The antibody Fv covered a patch of L-2,4-diaminobutyric acid acetyltransferase from Acidimicrobiales made up of a glycine-containing loop, the start of the helix that follows it, and a second helix nearby. Charged side chains lay around a center of small and nonpolar residues.

Target: MTTTTPTSAAGPAGATGPTFRAPTASDGPAMWDLARASGLDENSPYAYVMWGEYHAGTSVVAVDDDGDLVGFVMGFRVPAAPETVFVWQVATSEACRGQGIAARLLDSLVERTGAEAVEATVTPGNDPSAALFRGLGKRHGKRVEETPLFAEDLFPGDHEAEVRFRIPVGTP

Starting Fv: VH: QVQLKESGPGLVQPSQTLSLTCTVSGFSFSKSGVNWVRQATGRGLEWMGGVLDDGKTFYNSALKSRLTITRDTSKSQVFLKMHSLQSEDTATYYCARDRGDGGYDPDAMDAWGQGTTVTVSS VL: DIQMTQSPASLSASLGETVTIECRASEDVLMYLAWYQQKPGKSPQLLIYNADDLETGVPSRFSGSGSGTQYSLKINSLQSEDVASYFCQHTLRSPTTFGGGTKLELK

The predicted pose of the binder on its target:
């Protein structure tokens, strides 16, 4: 999982910030555009359309008053452990930095899914993502469990290792 | 040693533009954001705005219409310009380093300048 | 904008006492909450960030707590060098705002 920019929003009328909802397939193109603009790993636009259709229940989009998508979190339930939601990508518009959108996306995700844990992978130099997921854990009174998951040599080419961040968010 | 130092005029007249400079040293300025905070005598702290490592800016909504913050990374400086000064702008002005990593949002300020006092006289 | 209400506005305490300062946000700030100390005639200095993380070099007698809209700063075993004004700040989003401050004095 990678993120590139913090959240922000020029809030809609009333200055309450964007609306958070599940995506649809129709949101796929906007999510794809935002992922590319944010410097995330390149993926087919099909992936975002498919995620909005089949993984809407484990994903959230942030939409401003003009109807523009300003952030998303996309995840899936781990098949062998469906109480765990794995976060594949979080992205926010660079124009909307400073508005707390990424943290609010994660909180919305936890509330919507009822997950017992959220997982993501973070590269060692991605301090913004590490802080984001550690913040989620703190709000639930839990330490984030940070363990190596994907070693650098697993990847073809030059790709950093990925650290698993596991965030218990359910009440035992 | 992390240092931030504010400089600028101590006395300005109403309706003039305030120009302040924050000069920084002792840390990787190219990767750090800087904020401006002011404090009127005997009053609380007011965050004015800040500039991130990539040059993006954030402003207090009450000041946004008359405030500009910019940075020159090569000179290790951050600048504040505020137009249309009034007597209530009399304050000590601080620059302070954002502890964040250029991440999602404003963060706490972990290093502060000594402040520069600006008086707006009639 | 998120408004921060700090209480008390002032307090007096004796050396060795434990004091608590409160900070309330007008909306959930998701534990993005900092505390600062400002000694007379000096610049503010960071004590606590992210509600309960102690800044490097800050004595362990300082601690932060809270979640949602309610946060506290606690000073155990008050020392004379703790005479200062204390401010909370949310850092959830722009604009970030400060509480009105608490002036701590020795009895």
């Amino acid at each position: 999982m990678t993120t590139t920019t913090p959240t922000s929003a020029a809030g809609p009328a009333g200055a309450t910030g964007p609306t958070f909802r599940a995506p649809t397939a129709s949101d796929g193109p906007a999510m794809w555009d935002l992922a590319r603009a944010s410097g995330l790993d390149e993926n087919s636009p099909y992936a975002y359309v498919m995620w909005g259709e089949y993984h809407a229940g484990t994903s959230v989009v942030a939409v401003d008053d003009d109807g523009d998508l300003v952030g998303f979190v996309m995840g899936f339930r781990v098949p062998a452990a469906p109480e765990t939601v794995f976060v594949w990508q979080v992205a926010t518009s660079e124009a909307c930095r400073g508005q707390g959108i990424a943290a609010r996306l994660l909180d919305s995700l936890v509330e919507r899914t009822g997950a017992e844990a959220v997982e993501a992978t973070v590269t060692p130099g991605n301090d913004p993502s590490a802080a984001l997921f550690r913040g989620l854990g703190k709000r639930h009174g839990k330490r984030v469990e940070e363990t190596p998951l994907f070693a650098e040599d697993l990847f073809p080419g030059d790709h950093e290792a990925e650290v698993r961040f596991r965030i218990p968010v359910g009440t035992p | 040693q992390v240092q931030l130092k504010e400089s600028g005029p101590g006395l300005v007249q109403p309706s003039q533009t305030l120009s302040l400079t924050c000069t920084v040293s002792g840390f990787s300025f190219s990767k750090s954001g800087v904020n401006w905070v002011r404090q009127a005598t005997g009053r609380g702290l007011e965050w004015m705005g800040g500039v991130l490592d990539d040059g993006k800016t954030f402003y207090n909504s009450a000041l946004k219409s008359r405030l500009t913050i910019t940075r020159d990374t090569s000179k290790s400086q951050v600048f504040l310009k505020m137009h249309s000064l009034q007597s209530e702008d009399t304050a000590t002005y601080y620059c302070a380093r954002d502890r964040g990593d250029g991440g999602y949002d404003p963060d706490a300020m972990d290093a502060w300048g000594q402040g520069t006092t600006v008086t707006v006289s009639s | 904008d998120i408004q921060m209400t700090q209480s008390p506005a002032s307090l007096s305490a004796s050396l060795g006492e434990t004091v608590t300062i409160e900070c309330r946000a007008s909306e959930d700030v998701l534990m993005y909450l900092a505390w600062y100390q400002q000694k007379p005639g000096k610049s503010p200095q960071l004590l606590i960030y992210n509600a309960d993380d102690l800044e490097t070099g800050v004595p362990s007698r300082f601690s932060g707590s809270g979640s949602g809209t309610q946060y506290s700063l606690k000073i155990n075993s008050l020392q004379s060098e703790d005479v200062a004004s204390y401010f909370c700040q949310h850092t959830l989003r722009s604009p970030t705002t400060f509480g009105g401050g608490t002036k701590l004095e020795l009895k």

Numbering is sequential along each chain, and residues not marked heavy or light belong to the target. All structures and changes in binding were predicted by computation, and none was confirmed by measurement.

At the start, heavy CDR-H2 faced Glu94 and Arg97, while CDR-H3 reached from Gly98 to Pro128 and Leu132. The light chain covered Gln99, Ala103, Lys138 and Arg139.

## Round 1: CDR-H3 and CDR-L1

Alanine in place of heavy Gly102, lysine in place of heavy Tyr104 and glycine in place of light Leu30 were predicted to lower affinity sharply. The variant could not be placed reliably, so its contacts were unknown. Heavy Gly102 had hydrogen-bonded to Arg97 through the backbone, heavy Tyr104 had lain against Pro6, Ala102, Pro128 and Leu132, and light Leu30 against Ala103 and Arg139. A charged lysine and a bare glycine were probably poor substitutes for that nonpolar packing.

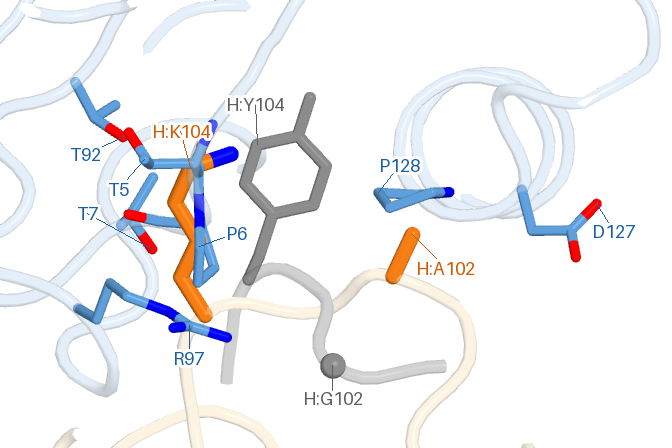
Heavy Tyr104 to lysine and Gly102 to alanine, overlaid on the earlier pose near Arg97, Asp127 and Pro128, with old side chains gray, new ones orange and target residues blue. The close-ups each come from a single predicted structure, whose polar contacts are dashed; the text counts only contacts that most of the models share.

## Round 2: CDR-H2 and CDR-L1

With glutamate in place of heavy Asp53 and asparagine in place of light Leu30, the modelled complex seemed far more loosely bound. No dependable pose emerged. Heavy Asp53 had only grazed Arg97, and glutamate kept its charge. Asparagine made a packing position polar, which may have mattered more, though the swaps were not tested apart.

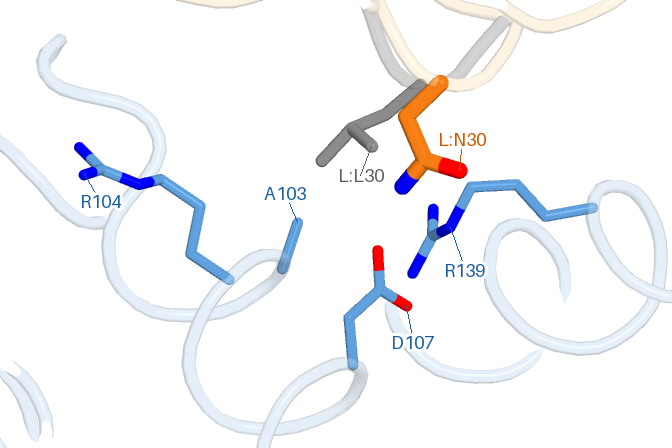
Light Leu30 to asparagine, overlaid on the earlier pose beside Ala103, Arg104 and Arg139.

## Round 3: heavy 58 and 107

Swapping in leucine for heavy Phe58 and tyrosine for heavy Asp107 gave a much stronger predicted binder. The aspartate had made no lasting contact, whereas the tyrosine rested on Gly98 and hydrogen-bonded to its backbone. Glycine leaves its backbone exposed, which suits a flat ring with a polar tip. Leucine merely brushed Arg97 and Gly98, where phenylalanine had packed.

The pose shifted, ending a like-charge approach between heavy Asp101 and Asp127, but also the hydrogen bonds from heavy Tyr104 and heavy Asp105 to Gly98. Both swaps were carried into the running best.

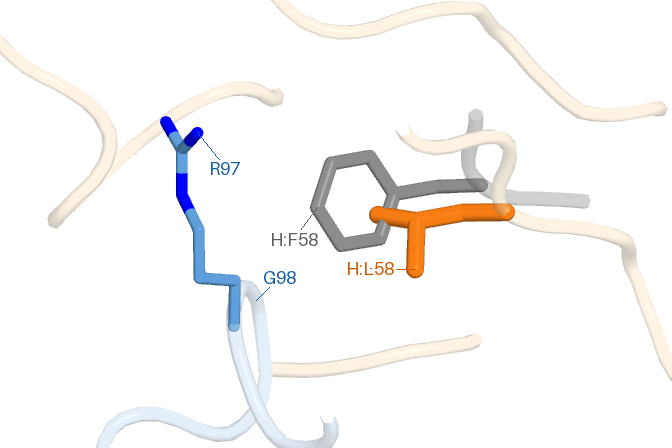
Heavy Phe58 to leucine, beside Arg97 and Gly98.

## Round 4: heavy 52, light 30 and light 93

Isoleucine in place of heavy Leu52, alanine in place of light Leu30 and glycine in place of light Arg93 were set against the running best, which held a large advantage in predicted binding. The variant's position was uncertain. Heavy Leu52 had leaned on Arg97, light Leu30 on Ala103, Arg104 and Arg139, and light Arg93 on Gln99. Shortening two side chains and moving the branch of the third plausibly cost packing.

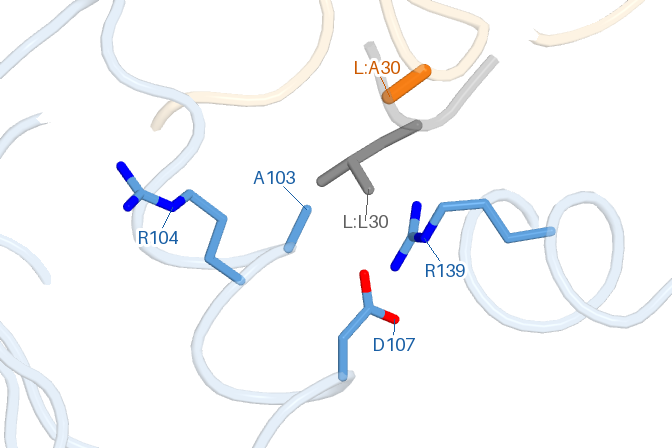
Light Leu30 to alanine, with Ala103, Arg104 and Arg139.

## Round 5: heavy 58 and 106

In silico, phenylalanine in place of heavy Leu58 and glycine in place of heavy Pro106 lowered affinity greatly. The restored ring met Arg97 again, but glycine lost the proline's contact with Gly98. The pose moved, and heavy Tyr107 also let go of Gly98. The proline may have held CDR-H3 in shape, or the larger ring may have displaced it.

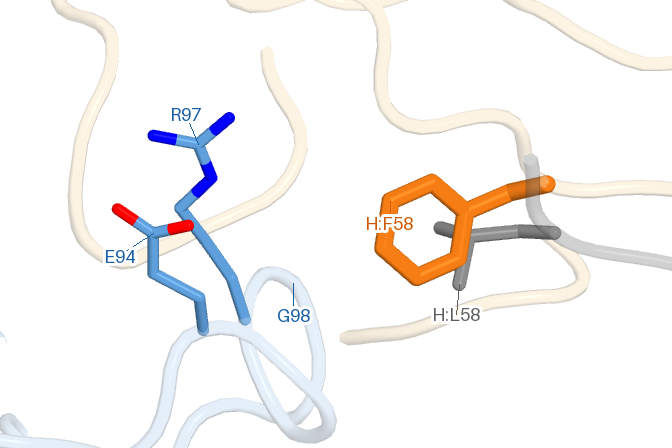
Heavy Leu58 to phenylalanine, near Glu94, Arg97 and Gly98.

## Round 6: CDR-H3 and CDR-L3

With threonine in place of heavy Gly102, valine in place of heavy Gly103 and aspartate in place of light Arg93, the complex seemed more tightly bound in the model. Aspartate kept the packing on Gln99 and added a salt bridge to Arg104, whose charge an arginine could not complement. Valine gave Pro128 a nonpolar partner, while threonine lost the glycine's faint touch there. The two new contacts probably helped, and all three swaps entered the running best.

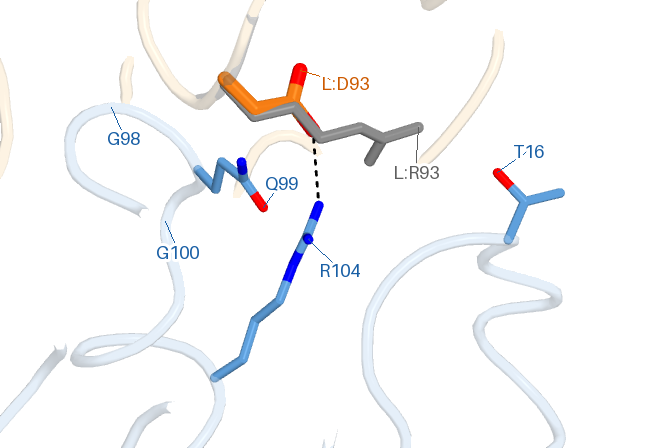
Light Arg93 to aspartate, near Gly98, Gln99, Gly100 and Arg104.

## Round 7: heavy 58 and 102

Proline in place of heavy Leu58 and aspartate in place of heavy Thr102 left a far weaker predicted binder. Proline gave up a marginal contact with Arg97, and aspartate just reached Ala131. These small differences did not explain the loss. The pose shifted, perhaps because proline distorted the backbone.

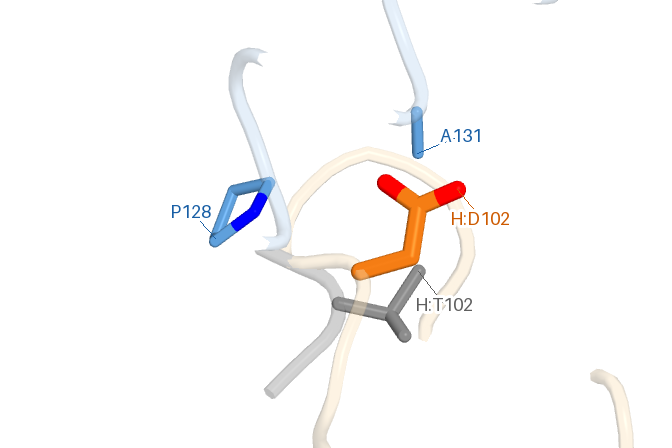
Heavy Thr102 to aspartate, beside Pro128 and Ala131.

## Round 8: CDR-H2 and CDR-L2

A variant with glutamine in place of heavy Leu52, tryptophan in place of heavy Asp53 and tryptophan in place of light Asn50 fell far behind the running best in computed binding. It settled into no trustworthy pose. Heavy Asp53 had by now formed a salt bridge with Arg97, complementing the packing of heavy Leu52, and light Asn50 had a backbone hydrogen bond with Lys138. Losing the charge or crowding in two large rings could each have been costly.

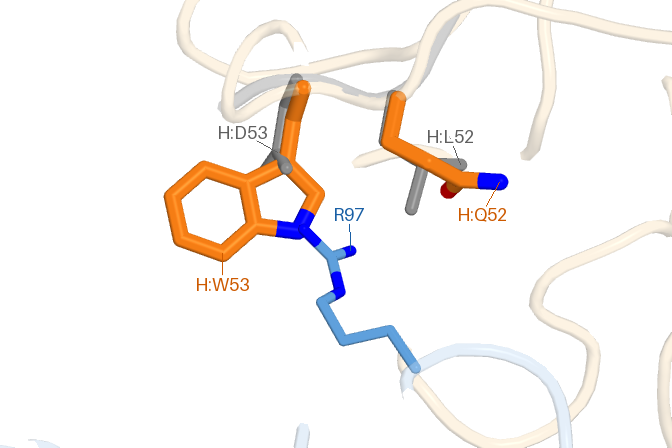
Heavy Asp53 to tryptophan and Leu52 to glutamine, overlaid on the earlier pose at Arg97.

## Round 9: heavy 58, light 32 and light 52

Isoleucine in place of heavy Leu58, phenylalanine in place of light Tyr32 and asparagine in place of light Asp52 were expected to lower affinity. Isoleucine lost the slight touch on Arg97, and phenylalanine sat on Ala103 as tyrosine had. Asparagine still lay against Lys138 but turned a salt bridge into a hydrogen bond, a likely source of the decline.

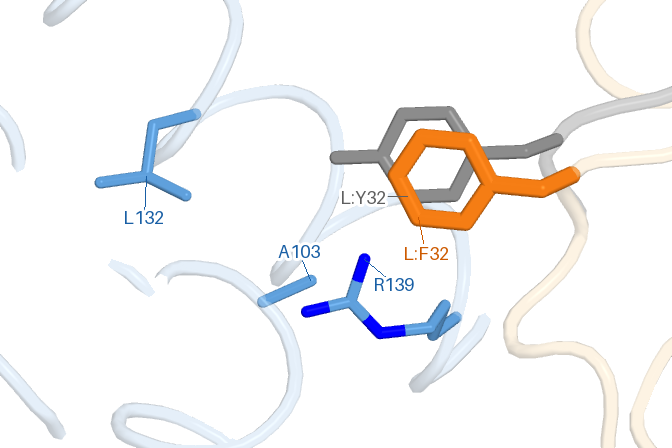
Light Tyr32 to phenylalanine, with Ala103, Leu132 and Arg139.

## Round 10: heavy 58, 101 and 107

With tyrosine in place of heavy Leu58, valine in place of heavy Asp101 and aspartate in place of heavy Tyr107, the predicted complex seemed much looser. The new tyrosine found no stable partner, and valine only skimmed Asp127, Pro128 and Ala131. Heavy position 107 lost both its contacts with Gly98, and heavy Tyr104 came away from Ala102, Pro128 and Leu132. Light Ser94 gained packing on Gly98, apparently too little to offset two disengaged rings.

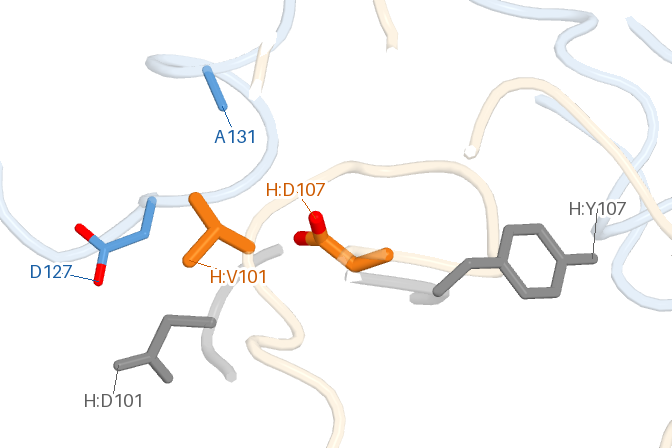
Heavy Asp101 to valine and Tyr107 to aspartate, with the old binder overlaid on the new pose near Asp127 and Ala131.

## Round 11: CDR-H2 and CDR-H3

Swapping in glycine for heavy Asp53, asparagine for heavy Asp54 and phenylalanine for heavy Arg99 produced a much weaker binder by prediction. Its placement was unresolved. Both aspartates had formed salt bridges with Arg97, so removing them together may have left that charge unpartnered. Heavy Arg99 had no regular target contact, but could have supported its own loop.

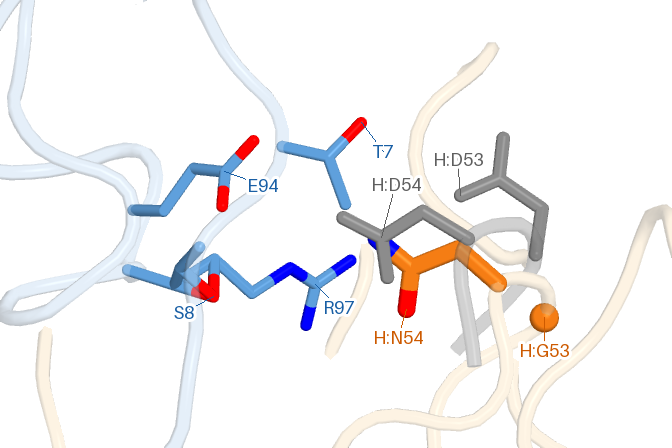
Heavy Asp54 to asparagine and Asp53 to glycine, near Glu94 and Arg97.

## Round 12: heavy 102 and light 93

Asparagine in place of heavy Thr102 and histidine in place of light Asp93 left the advantage in predicted binding with the running best. Neither residue at heavy 102 engaged the target steadily. Histidine stayed on Gln99 but formed no bond to Arg104, and heavy Pro106 slipped off Gly98. Either loss could have contributed.

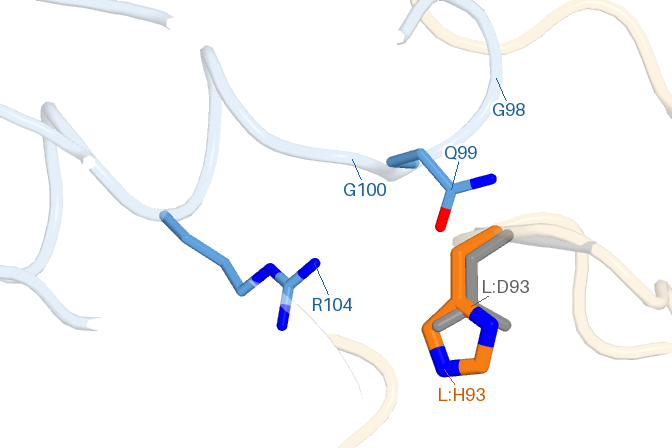
Light Asp93 to histidine, near Gln99, Gly100 and Arg104.

## Round 13: CDR-H2 and light 92

In silico, glycine in place of heavy Leu52, phenylalanine in place of heavy Asp54 and valine in place of light Leu92 reduced affinity steeply. The model offered no reliable arrangement. The heavy swaps removed a packing partner and a salt-bridge partner of Arg97. Light Leu92 had fitted against Gly100 and Arg104, with a main-chain hydrogen bond to Gly100, and the shorter valine may have fitted less well.

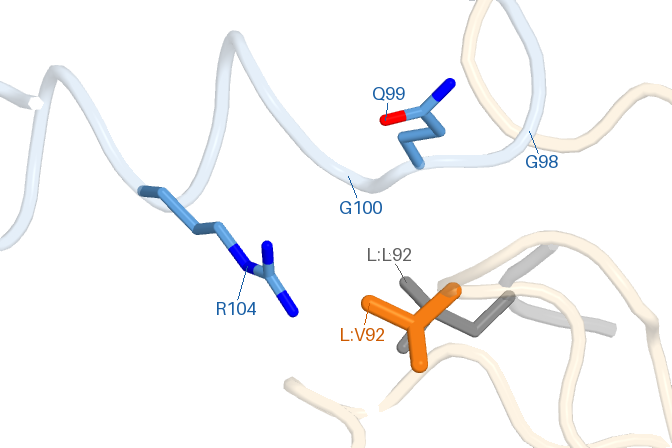
Light Leu92 to valine, beside Gln99, Gly100 and Arg104.

## Round 14: heavy 54 and light 93

With serine in place of heavy Asp54 and glutamine in place of light Asp93, the computed complex seemed more tightly bound. Heavy Asp54 had paired with Arg97 at the price of sitting near the like-charged Glu94. Serine gave up that salt bridge and hydrogen-bonded to Glu94 instead. Glutamine remained on Gln99 and held Arg104 by a hydrogen bond.

Heavy Asp101 gained packing on Asp127 and heavy Val103 a backbone hydrogen bond with Arg97, while light Leu30 left Ala103. Relief of repulsion may have helped, though neither swap was isolated. Both were kept.

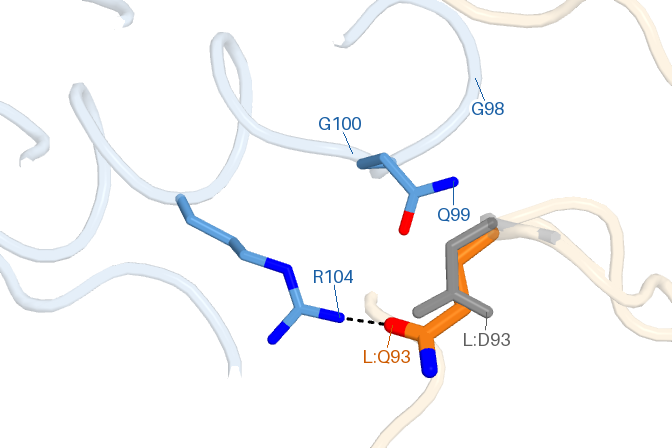
Light Asp93 to glutamine, near Gln99, Gly100 and Arg104.

## What the predictions favored

The round 14 design was the best overall, with a confidently modelled interface and far stronger predicted binding than the start. It carried heavy Ser54, Leu58, Thr102, Val103 and Tyr107, and light Gln93.

Final Fv: VH: QVQLKESGPGLVQPSQTLSLTCTVSGFSFSKSGVNWVRQATGRGLEWMGGVLDSGKTLYNSALKSRLTITRDTSKSQVFLKMHSLQSEDTATYYCARDRGDTVYDPYAMDAWGQGTTVTVSS VL: DIQMTQSPASLSASLGETVTIECRASEDVLMYLAWYQQKPGKSPQLLIYNADDLETGVPSRFSGSGSGTQYSLKINSLQSEDVASYFCQHTLQSPTTFGGGTKLELK

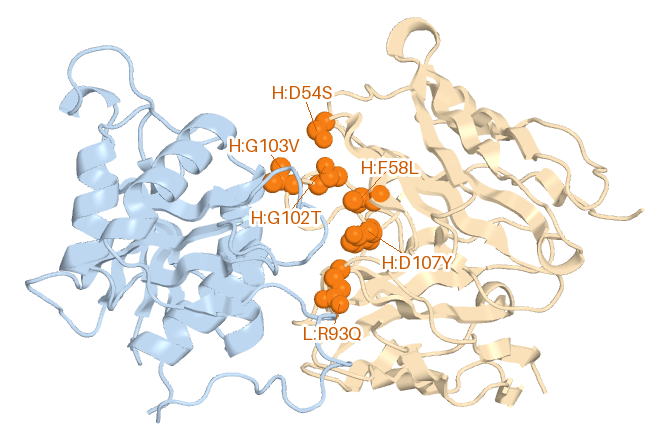
The final complex, with the target pale blue, the binder pale orange and side chains that differ from the start as orange spheres.

Because swaps always came in groups, the preferences at single positions remained inferences. Around Arg97, the predictions favored leucine at heavy 52, an acid at heavy 53 and a small neutral hydrogen-bonding residue at heavy 54, facing Glu94. Gly98 suited proline and tyrosine at heavy 106 and 107, and the nonpolar patch around Pro128 suited valine and tyrosine at heavy 103 and 104. Leucine was preferred at heavy 58 despite its scant contact.

On the light chain, the predictions favored acids at 52 and 53 for Lys138, leucines at 30 and 92, and glutamine or aspartate at 93 to bond with Arg104. They argued against shrinking the packing leucines or making them polar, replacing either CDR-H3 tyrosine with a charged residue, and stripping Arg97 or Lys138 of their acidic partners.